# Fitting a nanobody to the pocket of FKBP1A

The peptidyl-prolyl cis-trans isomerase FKBP1A presents a hydrophobic pocket, lined with aromatic rings, inside a rim that mixes charged, polar and oily groups. A binder must cover the nonpolar surface while compensating any polar group it pulls away from water.

Target sequence: MGVQVETISPGDGRTFPKRGQTCVVHYTGMLEDGKKFDSSRDRNKPFKFVLGKQEVIRGWEEGVAQMSVGQRAKLTISPDYAYGATGHPGIIPPNATLIFDVELLKLE

Starting nanobody: QLQLVESGGGLVQAGGSMRLSCAASGTIRDFIVGWHRQAPGKQRELVAKIFLGATLYDDSVKGRFTISRDNTKNTVYLQMNSLKVEDTAVYYCAAYRLLRPNGRYWGQGTQVTVSS

In silico complex, binder last:
Amino acid sequence: MGVQVETISPGDGRTFPKRGQTCVVHYTGMLEDGKKFDSSRDRNKPFKFVLGKQEVIRGWEEGVAQMSVGQRAKLTISPDYAYGATGHPGIIPPNATLIFDVELLKLE
Amino acid sequence: QLQLVESGGGLVQAGGSMRLSCAASGTIRDFIVGWHRQAPGKQRELVAKIFLGATLYDDSVKGRFTISRDNTKNTVYLQMNSLKVEDTAVYYCAAYRLLRPNGRYWGQGTQVTVSS
């Protein structure tokens, strides 16, 4: 069903990403069973992407756009907003629902 | 803009070994990096890929080829042992972020020829 955004910690409630802005985030990506497949926190380096450029999977485009600066949220992303029936062999199974713990650190 | 340069290809006798290198112009730490090959008249196919510490190999090369990464040199290697004539192909390095499915970077390729 696309992407669900559940707040873990609130943000400022006022500063939301606009198209063309760079979102600076920390994230941990997990399969539904809790198995971690990727984390920027493990690399101790934030991940950056430009909103509205289709740089990232659709669940991130739509999910992060709903977050305010400082917010940490759980994004639950259906397969059609992620890697679909193909998945990503060796990393993401076919038809996988993904869970991301995302913190929006700042906009640039 | 990430640039990838393959090296290490050439001519080798069957049963021999060869090591390919893929040097990146910047950090590849958060990229999936894969080796692909294209034999004459065939489609380009994935040979091996590495993401963080996880690896995946095509069944035809499993046990003979090893992919590895040196993040301090921004370089990915493909060690090819027990080479067969069937391994003859142009080998390409590709890099992309898991979260950015449409943003693949490719090298120009390096020829590997295995003679009997």
């Amino acid at each position: 069903m696309g992407v669900q955004v559940e707040t873990i910690s609130p943000g400022d409630g006022r500063t939301f990403p606009k198209r063309g802005q760079t979102c600076v985030v920390h994230y941990t990506g997990m399969l539904e069973d809790g198995k971690k497949f990727d984390s920027s926190r493990d690399r101790n380096k934030p991940f950056k992407f430009v909103l509205g450029k289709q740089e990232v999977i659709r669940g991130w485009e739509e999910g992060v756009a709903q977050m305010s600066v400082g917010q940490r949220a759980k994004l639950t992303i259906s397969p059609d907003y992620a890697y679909g029936a193909t998945g990503h062999p060796g990393i993401i199974p076919p038809n996988a629902t993904l869970i991301f713990d995302v913190e929006l650190l700042k906009l640039e | 803009q990430l640039q990838l340069v393959e090296s290490g290809g050439g001519l080798v006798q069957a049963g021999g070994s060869m090591r390919l290198s893929c040097a990146a112009s910047g950090t590849i730490r958060d990229f999936i990096v894969g080796w692909h090959r294209q034999a004459p008249g065939k489609q380009r196919e994935l040979v091996a890929k590495i993401f963080l510490g996880a690896t995946l190999y095509d069944d035809s090369v499993k046990g003979r080829f090893t992919i590895s990464r040196d993040n301090t040199k921004n370089t990915v290697y493909l060690q090819m042992n027990s080479l067969k004539v069937e391994d003859t192909a142009v080998y390409y390095c590709a890099a992309y972020r898991l979260l950015r499915p449409n943003g693949r970077y490719w090298g120009q390729g390096t020829q590997v020829t295995v003679s009997s």

No experiment stands behind the structures or outcomes here; all are computed predictions. Numbering runs sequentially along each chain, without an antibody scheme.

At the start, the binder's CDR3 loop reaches into the pocket while CDR1 and CDR2 meet the rim. Each mutant is built from the best design so far and compared with it.

## 1. L99F

Should L99F be made, recognition of the target is predicted to deteriorate sharply. The binder's Leu99, in CDR3, sits among target Tyr27, Phe47, Ile57, Trp60 and Phe100, with a backbone-to-backbone hydrogen bond to Ile57. The mutant cannot be placed reliably, perhaps because a rigid ring fits this space poorly. Leucine stays.

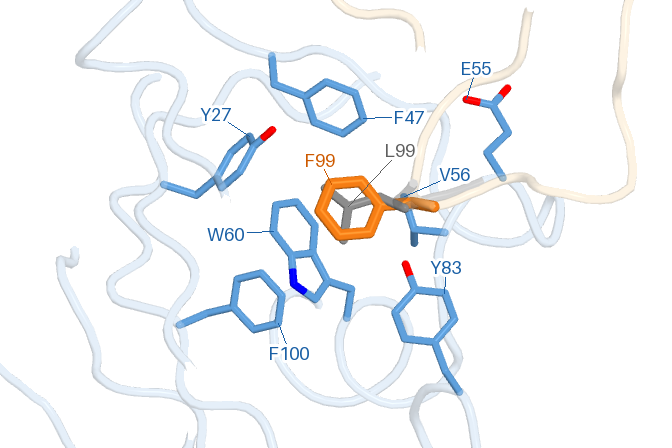
L99F, with the old side chain gray, the new one orange, and target residues including Tyr27, Trp60 and Phe100 blue. Throughout, dashed lines are the polar contacts of just the one model drawn; the text goes by what most predictions agree on, which may be fewer bonds.

## 2. F51H

Benchmarked against the best design so far, F51H ranks lower for predicted binding. The binder's Phe51, in CDR2, lies against target Asp38 and Ile91. Histidine yields no dependable model, but its smaller, more polar ring is plausibly a poorer partner for that isoleucine. The swap is discarded.

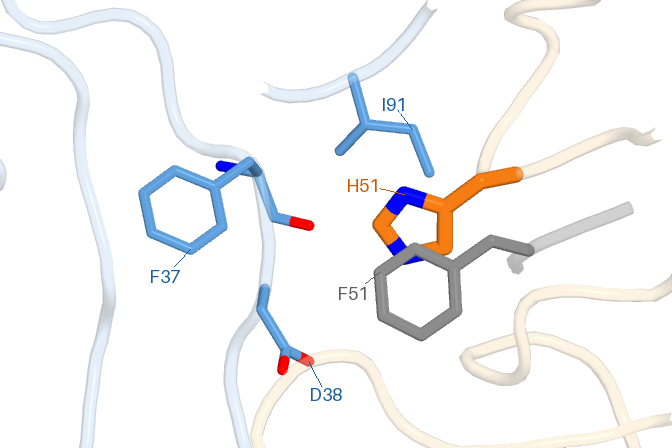
F51H beside target Phe37, Asp38 and Ile91.

## 3. P101D

When P101D is assessed, the modelled binder underperforms, so proline remains. The binder's Pro101, in CDR3, only grazes target Glu55 and Ile57, and the mutant's placement is uncertain. Aspartate may loosen a loop that proline stiffens, or be repelled by the glutamate.

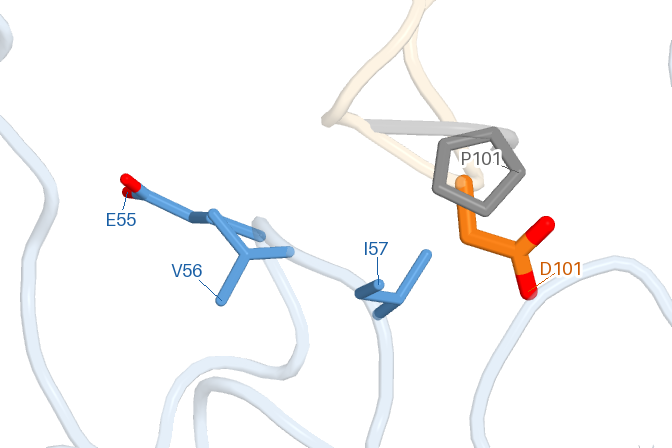
P101D with target Glu55, Val56 and Ile57.

## 4. R100K

The R100K mutant is a keeper, predicted to bind the target better. In CDR3, the binder's Arg100 rests against target Phe47, Phe49 and Glu55, forms a salt bridge with Glu55, and hydrogen-bonds to the backbone of target Lys48. Lysine keeps the positive charge and all these interactions, so the contacts do not explain the gain.

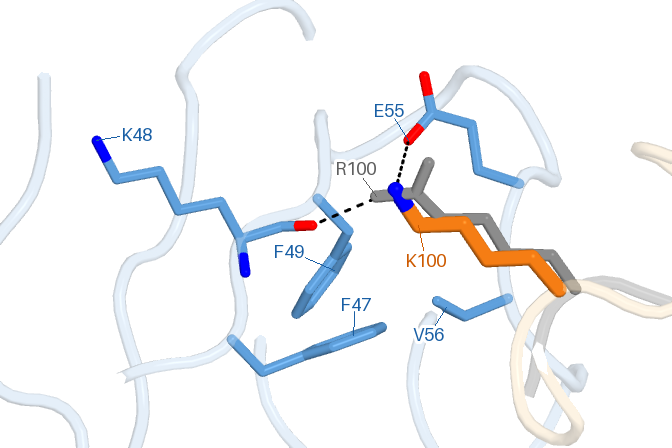
R100K among target Phe47, Lys48, Phe49 and Glu55.

## 5. L98G

L98G on the binder sends computed binding far down. The binder's Leu98, in CDR3, nestles against target Phe37, Tyr83, His88, Ile91 and Ile92, and its backbone hydrogen-bonds to Tyr83. No trustworthy complex emerges with glycine, which probably leaves this largely hydrophobic patch uncovered. Leucine is retained.

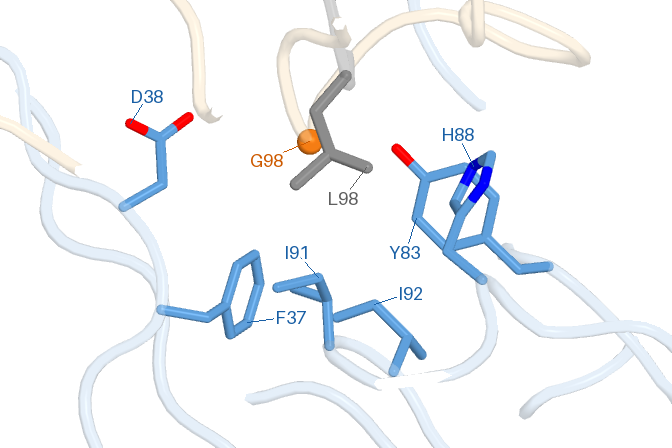
L98G with target Phe37, Tyr83, His88, Ile91 and Ile92.

## 6. L98D

Should L98D be made, recognition is expected to deteriorate severely. Aspartate puts a charge where the binder's leucine meets the target's rings and isoleucines, and the model finds no convincing arrangement. Burying a carboxylate is costly, and together with glycine this suggests a need for nonpolar bulk. Leucine stays again.

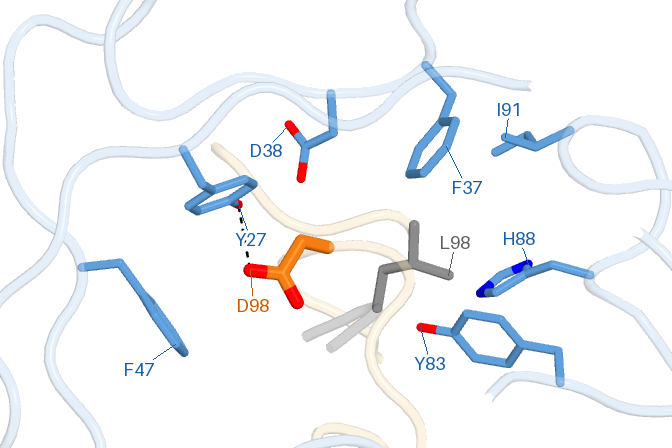
L98D near target Phe37, Asp38, Tyr83 and Ile91.

## 7. I32D

Set against the best design so far, I32D ranks far lower for predicted binding and is dropped. The binder's Ile32, in CDR1, touches His88 and Ile91 on a target loop. The mutant's binding geometry is unresolved, but a short, charged side chain likely makes a poor cover for that surface.

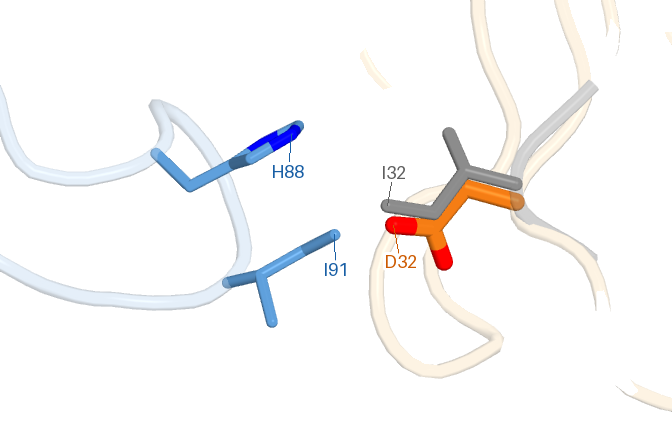
I32D, laid onto the earlier design's pose, with target His88 and Ile91.

## 8. L99Y

Assessed with L99Y, the binder is predicted to underperform by a wide margin. Tyrosine brings a ring and a hydroxyl to the position where leucine fills the target's aromatic pocket, and no reliable placement results. As with phenylalanine, size and shape are the likely obstacles, and the swap is rejected.

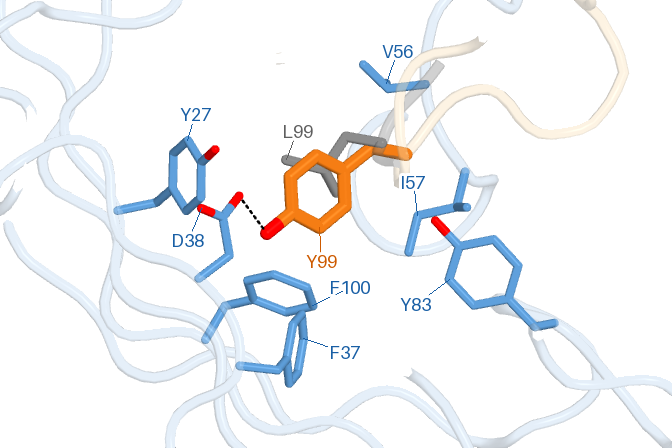
L99Y among target Tyr27, Asp38, Ile57 and Phe100.

## 9. G103E

The G103E mutant is carried forward with R100K, since its computed binding is better. The binder's Gly103, in CDR3, has no consistent contact with the target. The new glutamate lies near target Glu55, where like charges would ordinarily repel, so the contacts leave this improvement unexplained.

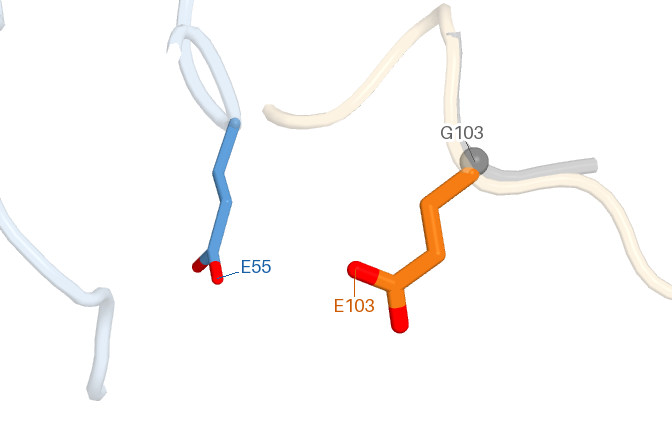
G103E and target Glu55.

## 10. D30L

With D30L on the binder, predicted binding falls steeply. The binder's Asp30, in CDR1, lies against target Arg43, as does the replacement leucine. However, binder Arg29 loses its contact with that arginine, and binder Arg97 now sits close to it. The aspartate, which is kept, may offset this cluster of positive charges.

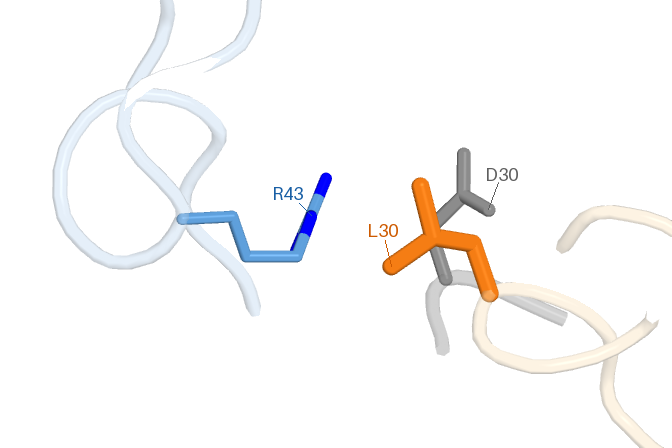
D30L beside target Arg43.

## 11. L99F

Should L99F be made with R100K + G103E in place, modelled recognition again deteriorates greatly. Leucine's pocket contacts give way to a complex too uncertain to interpret. The two neighbouring swaps apparently do nothing to accommodate a ring, so leucine remains.

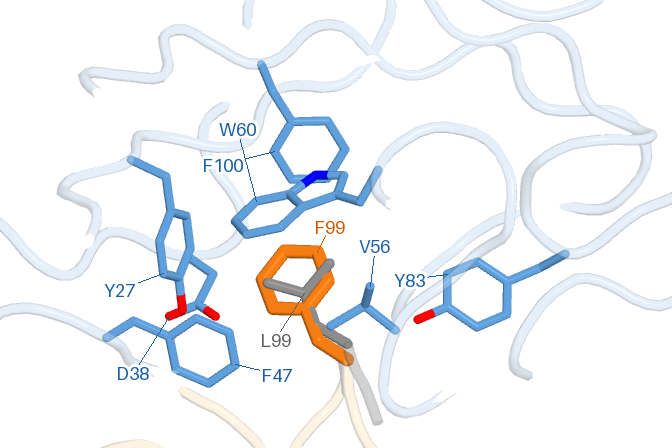
L99F with target Tyr27, Phe47, Trp60 and Phe100.

## 12. F51L

Compared with the best design so far, F51L ranks much lower for computed binding and is set aside. Leucine still reaches target Ile91 but loses Asp38. Elsewhere, binder Leu98 parts from target Ile91, and binder Pro101 from target Ile57. Hydrophobicity alone seems insufficient, and the flat ring may help seat the wider interface.

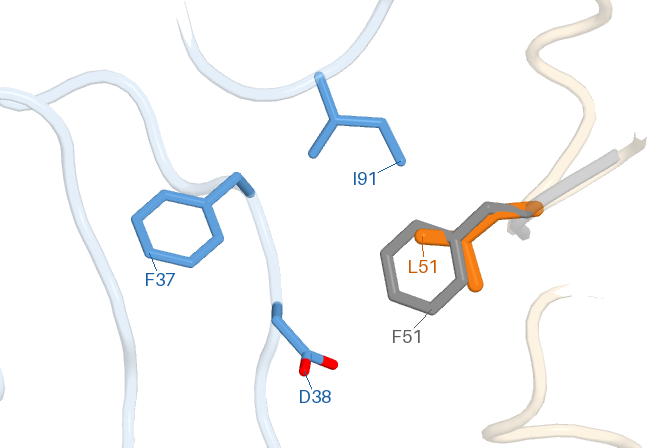
F51L near target Phe37, Asp38 and Ile91.

## 13. F51Y

On assessment, F51Y is predicted to underperform the best design so far. Tyrosine preserves the contact with target Ile91 and makes a hydrogen bond to target Asp38. That bond may not repay the cost of stripping water from both polar groups. Phenylalanine stays.

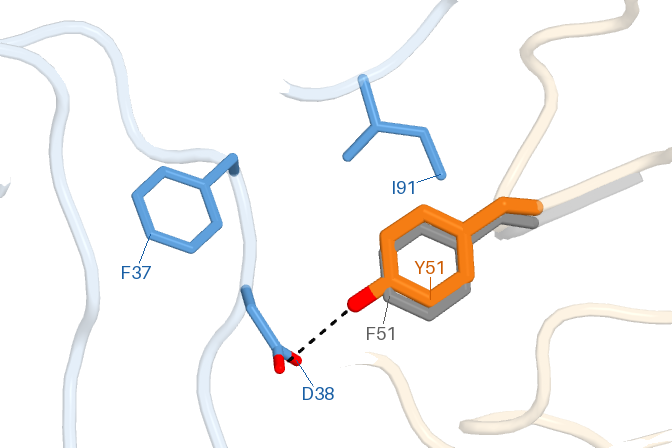
F51Y with target Phe37, Asp38 and Ile91.

## 14. L99Y

The L99Y mutant, now alongside G103E, is one to drop, with far worse predicted binding. This time tyrosine is placed in the pocket, keeping the backbone bond to target Ile57 and hydrogen-bonding to target Asp38. It trades leucine's snug contacts with target Phe47 and Ile57 for Phe37 and Asp38, suggesting that the ring sits differently and an extra bond cannot compensate.

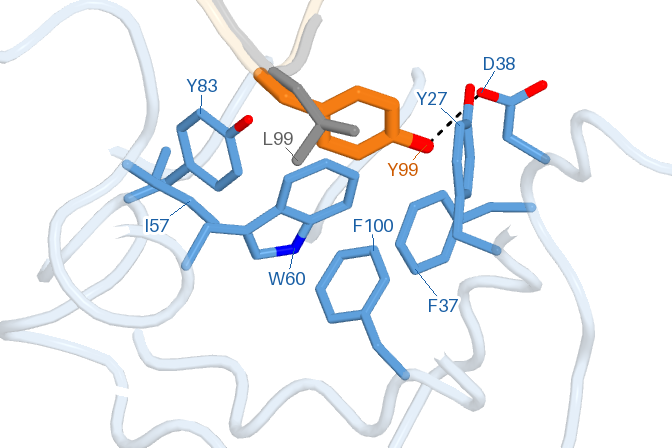
L99Y among target Tyr27, Phe37, Asp38, Ile57 and Trp60.

## 15. N102R

N102R on the binder leaves expected binding roughly flat. The binder's Asn102, in CDR3, just brushes target Gln54, whereas arginine lies against it and hydrogen-bonds to its backbone. Restraining a long, flexible side chain may cancel the benefit. Asparagine is retained.

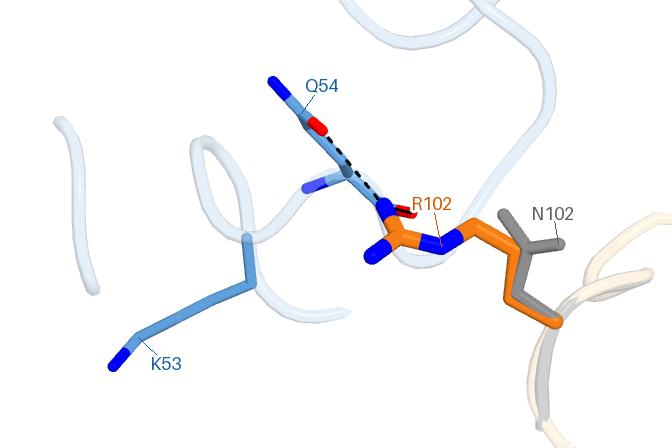
N102R beside target Lys53 and Gln54.

## 16. Y96F

Should Y96F be made, recognition is predicted to continue essentially unaltered, so the swap is not adopted. The binder's Tyr96, in CDR3, touches and hydrogen-bonds to target His88, and phenylalanine keeps only the touch. Binder Ile32 also loses target His88, and binder Leu98 loses target Ile91. The hydroxyl appears to bring little net benefit.

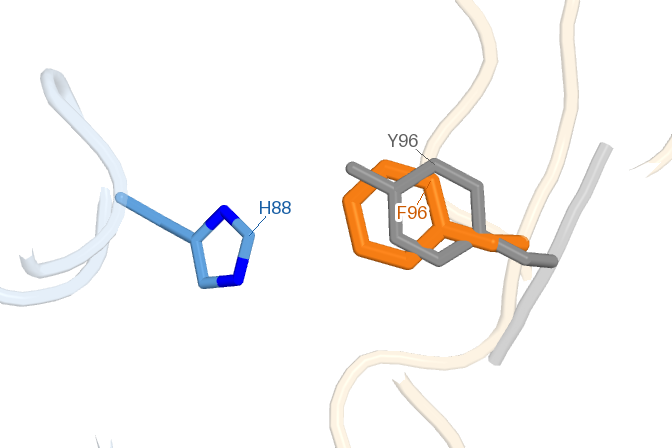
Y96F and target His88.

## 17. Y96E

Benchmarked against the best design so far, Y96E ranks higher for predicted binding and is kept. Glutamate gives up the ring's contact with target His88 but still hydrogen-bonds to it. A carboxylate may be a stronger partner for histidine than a neutral hydroxyl, which would fit the small effect of removing that hydroxyl.

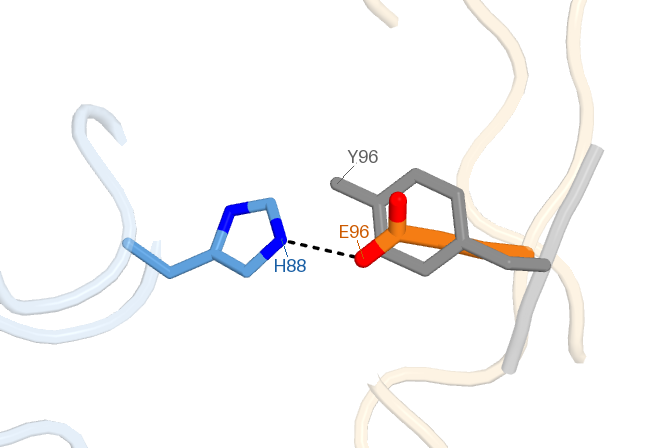
Y96E and target His88.

## The resulting design

The best design overall carries Y96E + R100K + G103E and is predicted to bind far better than the start.

Final sequence: QLQLVESGGGLVQAGGSMRLSCAASGTIRDFIVGWHRQAPGKQRELVAKIFLGATLYDDSVKGRFTISRDNTKNTVYLQMNSLKVEDTAVYYCAAERLLKPNERYWGQGTQVTVSS

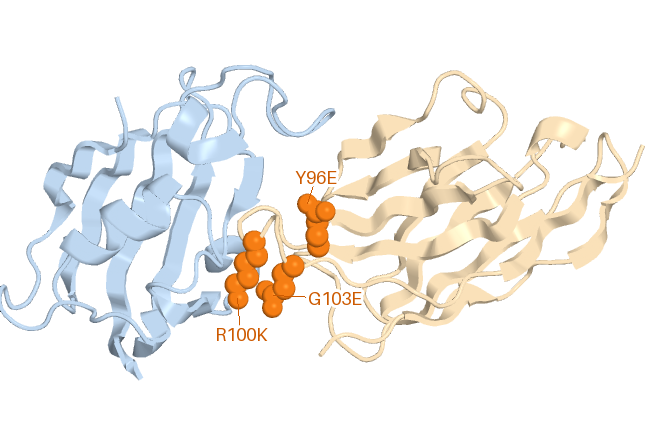
The whole final complex, with the target pale blue, the binder pale orange and the side chains changed by Y96E + R100K + G103E as orange spheres.

## What FKBP1A wants from a binder

The predictions favor leucines at binder positions 98 and 99 to fill the pocket, with backbone hydrogen bonds to target Tyr83 and Ile57. Beside them, binder Ile32 and Phe51 cover target Ile91, and phenylalanine is preferred to histidine, tyrosine or leucine.

Around the rim, they favor binder Glu96 facing target His88, binder Lys100 pairing with target Glu55, and binder Asp30 beside target Arg43. Within CDR3 they also favor Pro101 and, for reasons the contacts do not reveal, Glu103. Binder position 102 accepts asparagine or arginine.

The swaps to avoid, by these predictions, are aromatic rings at binder position 99, glycine at 98, aspartate at 32, 98 or 101, and leucine in place of the acid at 30. An added hydrogen bond is not reason enough to disturb a close nonpolar fit.